The target is the HicB-like antitoxin of toxin-antitoxin system domain-containing protein from the Terrabacteria group.

Target sequence: MQKITSNLPLSYYMELKYQIILIPDPSGGYVATIEELPGCLSQGDSIEEALDNIAEAKELWLECTYENKQEIELPRTSGNFERYIIRYI

Starting nanobody, numbered sequentially along the chain: QVQLQESGGGLVQAGGSLRLSCAASERTSSILLIGWFRQAPGREREFLAQIFGTPDLTYYAESVKDRTTISRDNAKNTVYLEMNNLNADDTGIYFCAAYPRRHRRVRIGYDYWGQGTQVTVSS

Predicted structure:
């Protein structure tokens, strides 16, 4: 049986600091993703735009998953600050 | 758009291994993300693993990471899932899914899904 909820409010998950992976796109711009949140991706023409867009994607992902009472994986990296790393092709 | 076809399912002995294939209608290197999921009867769909079309980045669900491998053969436009040490809880329909490269600012979830391939683990 899958366990899908906890007693923690959505705001707890919204404050978690996940590592962001940025991937330069060969056609220009960047893809941003949060690995612990499967299918949580965004794109932007610049790093700043991709980072802004992944913040929105994270919010939508967490709201949808929380409302469906599905498991939300906690960040595998610890820290008080949102971080990103860049992965090159 | 992207069409996906899983293969390699069937009956497997407990303690054995599976190797599934996901053939894509587009070059796998041009698809942003390909993932594997499974669903047992009466349960919610469960994420297993994902791999980027490029670069070669992988991510695994914690519950299966010690016995699961996702890989990609871009020459064959195919992504593979291998899982070892199977047990009855691994019985279900296994799906591959794709997140294609699109000009979209924000979107969550995988857009395209295969029909699935049944895996049944016998004792």

All structures and effects on binding described here were computed, and none was measured.

The first variant, Y99->R in the binder's CDR3, underperformed the starting design in silico. The tyrosine had rested against target strand residue L41. Arginine kept that contact and added hydrogen bonds to the backbone of target G39 and L41, but burying a long, charged side chain there may have cost more than these bonds returned.

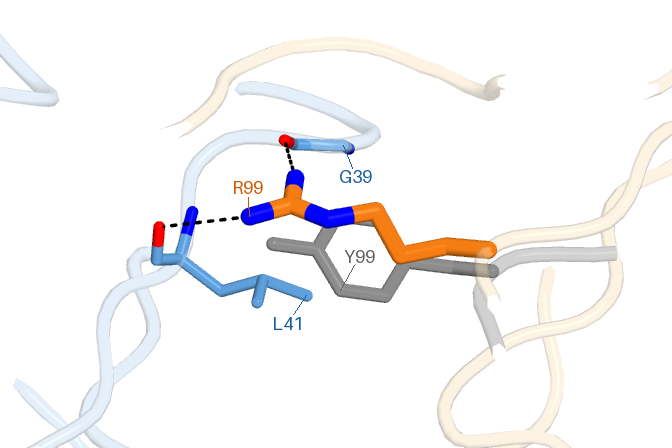
Binder Y99->R beside target G39 and L41, with the old side chain in gray, the new one in orange and target residues in blue. These views use one predicted model apiece and draw its polar contacts as dashes; the discussion ignores those that don't recur across predictions.

R105->K, also in CDR3, left the modelled interface essentially unchanged. The arginine had only grazed target S42, Q43, E49 and N53, and lysine found no lasting partner, so there was probably little to lose in this parent.

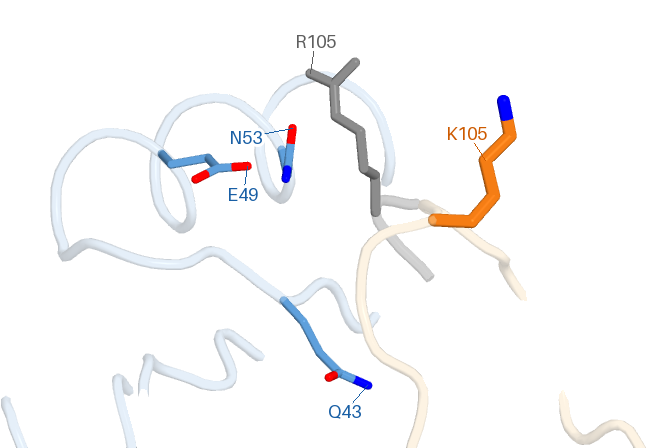
Binder R105->K with target Q43, E49 and N53.

With Y99->S, the modelled interface improved. Serine gave up most of the tyrosine's contact with target L41, while binder R105 now lay against target Q43 and formed salt bridges with D45 and E49. A small residue at 99 may have let CDR3 settle more favorably than tyrosine or arginine allowed. This variant became the parent.

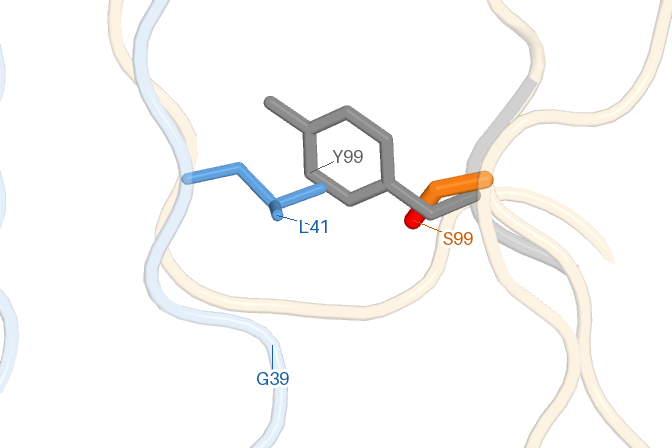
Binder Y99->S with target G39 and L41.

Combining Y59->M in CDR2 with V106->G in CDR3 made the modelled interface deteriorate sharply. Y59 had touched target E35 and E36 and hydrogen-bonded to E73 and R76, while V106 had sat against helix residues N53, E56 and A57. The variant could not be placed reliably on the target, so its contacts could not show which mutation was responsible.

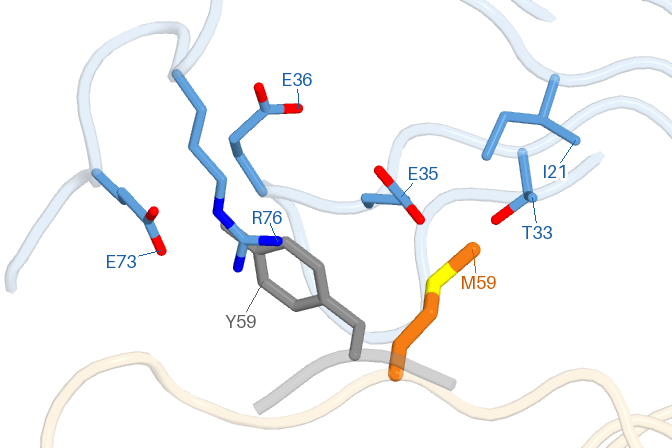
Binder Y59->M near target E35, E36, E73 and R76.

A variant carrying F52->L in CDR2 and R107->Y in CDR3 outperformed the parent in silico. Leucine retained the phenylalanine's contacts with target I23, T33 and L41. Tyrosine preserved the backbone pairing and contact with L41, and lay against Q43 where arginine had hydrogen-bonded to it. Binder L33 and Q50 engaged target G39, and R105 moved from D45 and E49 to N53. Neither mutation could be credited alone, and both were carried forward.

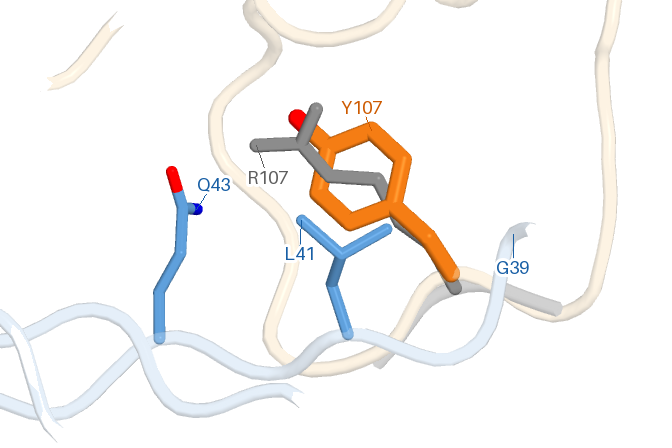
Binder R107->Y with target G39, L41 and Q43.

P55->V in CDR2 made no appreciable difference in silico. Valine added target I23 to the proline's contact with I89, but binder L52 lost touch with target T33 and R105 lost its hydrogen bond to N53. The gains and losses may have cancelled.

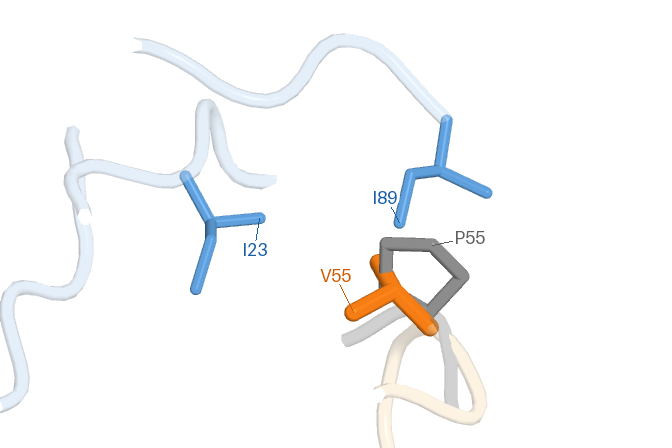
Binder P55->V with target I23 and I89.

The modelled interface also held level with Y59->S. Serine only brushed target E35, abandoning the ring's contacts with E36 and R76 and its hydrogen bond to E73. These interactions were apparently dispensable, although a new backbone hydrogen bond between binder I108 and target G39 may have compensated.

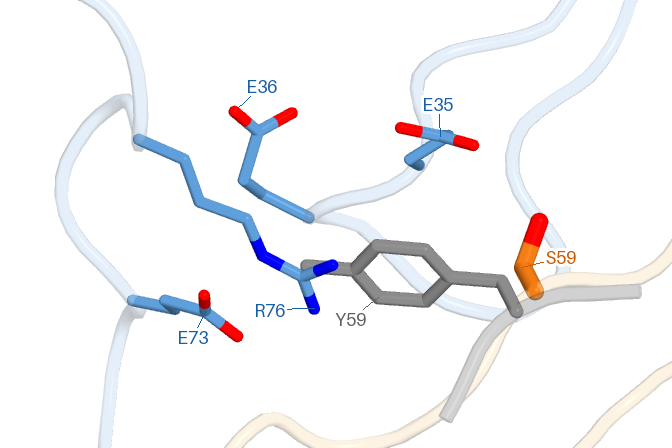
Binder Y59->S with target E35, E36, E73 and R76.

The CDR3 pair R105->G and I108->V underperformed in silico. In this parent, R105 hydrogen-bonded to target N53 and formed a salt bridge with E56, whereas glycine kept only the backbone pairing with Q43. Binder R104 picked up salt bridges to target D45 and E49, and V108 still touched A57, L60 and W61. The contacts pointed toward position 105, though this variant could not separate the mutations.

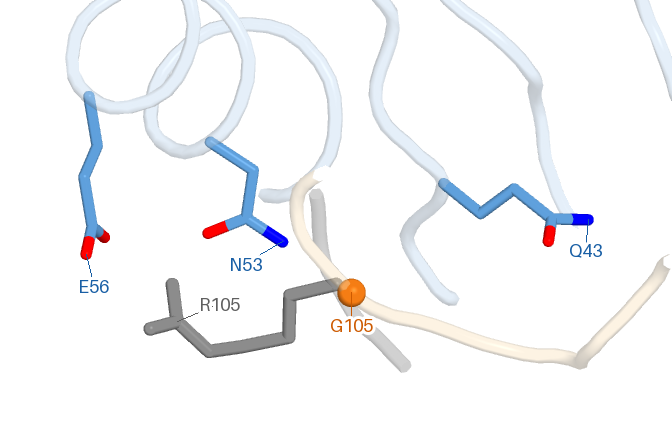
Binder R105->G with target Q43, N53 and E56.

When L32->G in CDR1 was paired with Y107->K, the modelled interface deteriorated severely. Both original side chains had covered target L41. Glycine made no persistent contact, lysine lost the backbone pairing with L41, and binder R105 let go of target N53 and E56. Uncovering the hydrophobic L41 may have loosened CDR3 as a whole, but each mutation's share was unresolved.

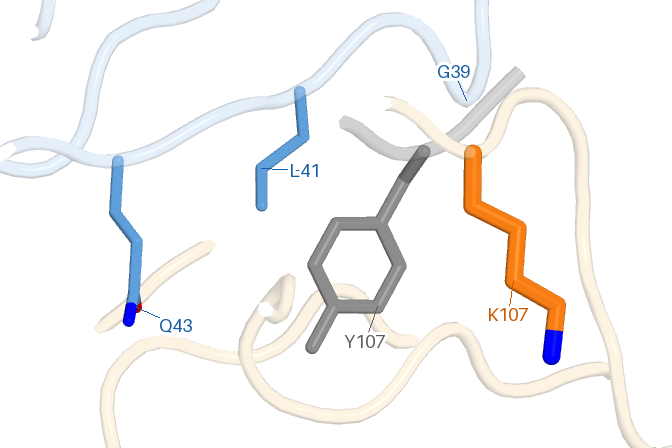
Binder Y107->K with target G39, L41 and Q43.

Y59->F performed on a par with the parent in silico. The ring stayed against target E35, E36 and R76, and removing the hydroxyl eliminated the hydrogen bond to E73. As with serine, that bond appeared to matter little.

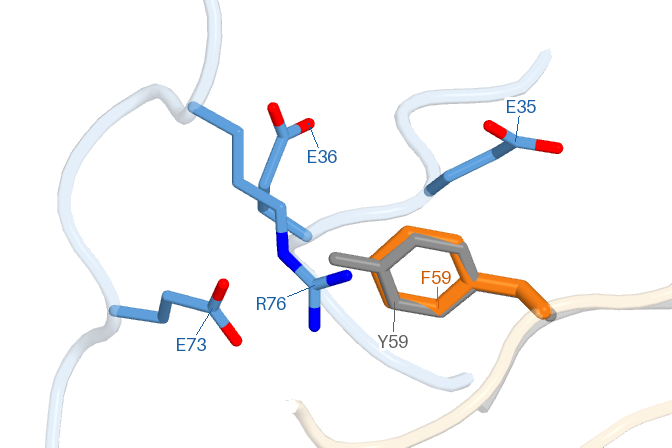
Binder Y59->F with target E35, E36, E73 and R76.

P55->Y improved the modelled interface. Where proline had touched only target I89, tyrosine also spread over strand residues I23 and V31 and hydrogen-bonded to D25, although binder L52 lost contact with target T33. A large ring with a polar tip plausibly suited this hydrophobic patch and its acidic edge, which valine had not spanned. The mutation joined the parent.

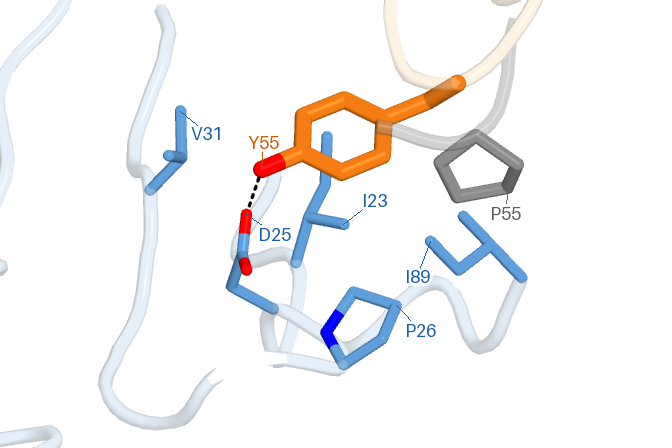
Binder P55->Y with target I23, D25, V31 and I89.

Together, T54->S in CDR2 and R105->G underperformed by a wide margin in silico. Neither threonine nor serine at 54 engaged the target consistently. Glycine at 105 again forfeited target N53 and E56, while binder L32 came away from target L41 and R104 lost its backbone hydrogen bond to Q43.

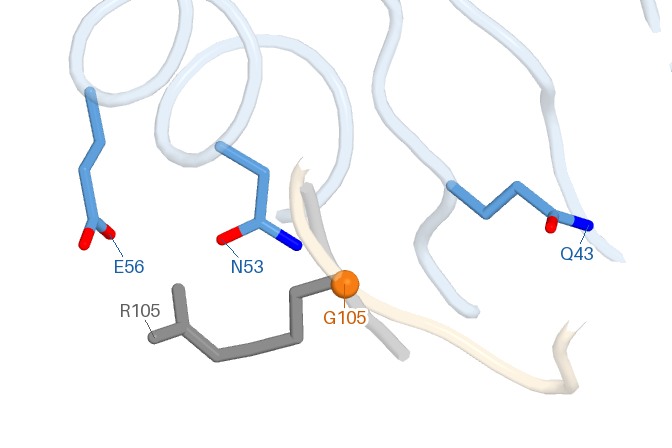
Binder R105->G, from the variant with T54->S, beside target Q43, N53 and E56.

R105->G alone also caused the modelled interface to deteriorate steeply, so T54->S was not needed to explain the preceding result. The backbone pairing with target Q43 survived, but the links to N53 and E56 disappeared, as did binder R104's bond to Q43. The arginine, only loosely engaged at the start, had apparently become an anchor to the target helix. Glycine's flexibility may have added to the loss.

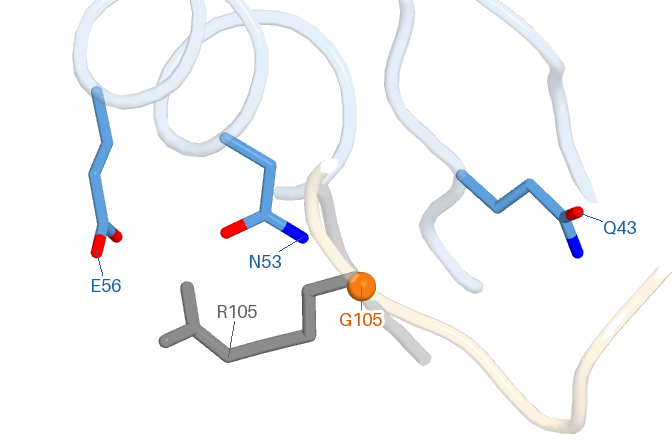
Binder R105->G with target Q43, N53 and E56.

V106->S fell far short of the parent in silico. Valine had fitted against target E56 and A57, which serine only skimmed, and the backbone hydrogen bonds from binder R102 and R104 to target Q43 were lost. Nonpolar bulk here probably helped seat the loop, consistent with the earlier variant containing V106->G.

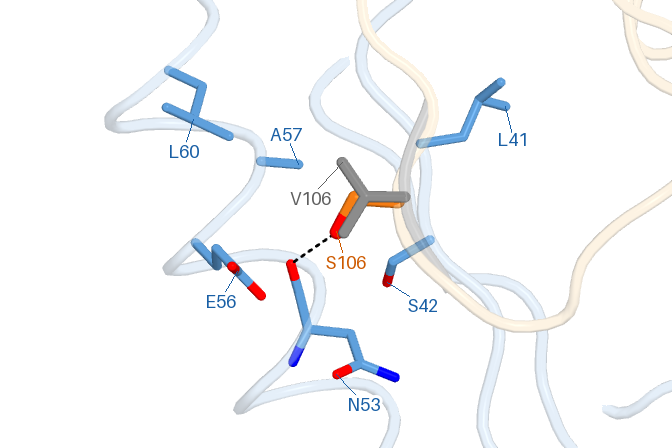
Binder V106->S with target L41, S42, N53, E56 and A57.

With V106->Y, the modelled interface neither improved nor deteriorated. Tyrosine maintained contact with target E56 and A57, extended to S42 and L60, and hydrogen-bonded to E56. The site seemed to tolerate a larger residue without rewarding anything beyond what valine supplied.

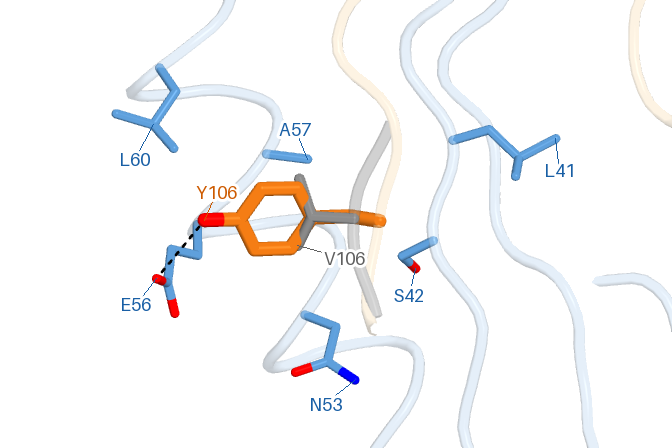
Binder V106->Y with target S42, E56, A57 and L60.

Y59->R underperformed the parent in silico. Arginine stayed against target E35 and E36, hydrogen-bonded to the E35 backbone and formed a salt bridge with E73. However, it also placed a positive charge beside target R76, to which tyrosine had hydrogen-bonded. Repulsion could explain why it did worse when neutral serine and phenylalanine had been tolerated.

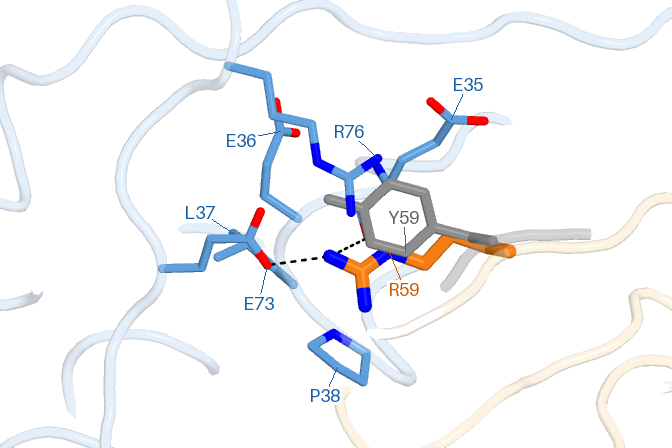
Binder Y59->R with target E35, E36, E73 and R76.

The modelled interface deteriorated with R105->W. Tryptophan kept the backbone pairing with target Q43 and leaned against G44 and N53, but lost the hydrogen bond to N53 and the salt bridge to E56. The setback was milder than with glycine alone, suggesting that bulk only partly replaced arginine's polar interactions.

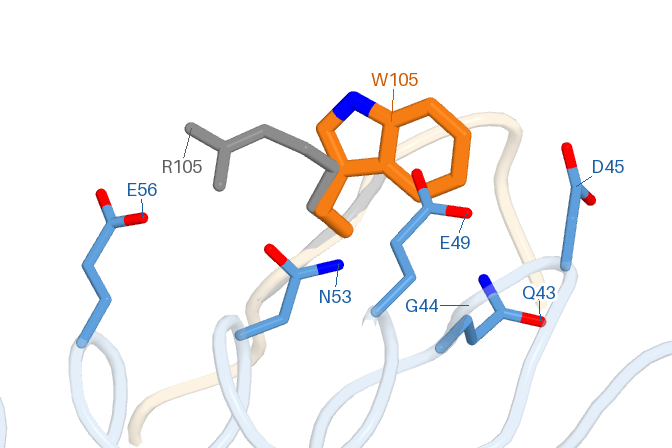
Binder R105->W with target Q43, G44, N53 and E56.

The best design overall carried F52->L, P55->Y, Y99->S and R107->Y. It far outperformed the starting nanobody in silico, and its interface was predicted with confidence.

Final sequence: QVQLQESGGGLVQAGGSLRLSCAASERTSSILLIGWFRQAPGREREFLAQILGTYDLTYYAESVKDRTTISRDNAKNTVYLEMNNLNADDTGIYFCAASPRRHRRVYIGYDYWGQGTQVTVSS

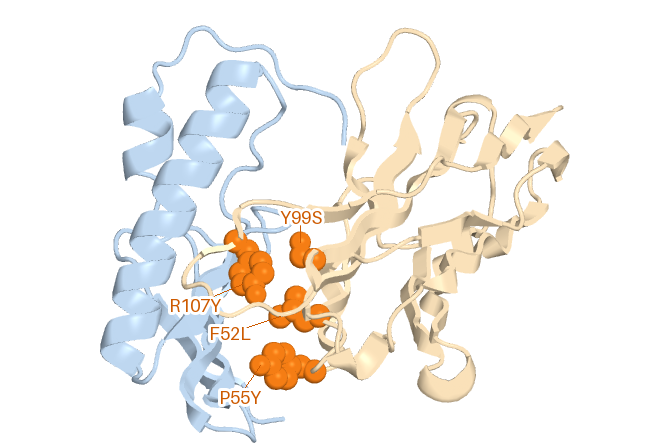
The whole final complex, with the target in pale blue, the binder in pale orange and side chains that differ from the start as orange spheres.

On this target, the predictions favored a CDR3 that paired its backbone with target G39, L41 and Q43, through binder G109, Y107 and R105 respectively. Binder L32, L33 and Y107 covered the hydrophobic L41, while a small serine was preferred nearby at 99. Against the target helix, the models favored arginine at binder 105 to reach N53 and E56, and at least valine's bulk at 106 beside A57. Binder I108 occupied the nonpolar surface of target A57, L60 and W61, though it was never varied alone. In CDR2, tyrosine at 55 was favored for covering target I23, V31 and I89 while bonding to D25. Position 59 accepted tyrosine, phenylalanine or serine.

The predictions argued against arginine at binder 99 or 59, glycine or tryptophan at 105 once its arginine was engaged, and serine at 106. They also disfavored removing the cover over target L41 at binder 32 and 107 together.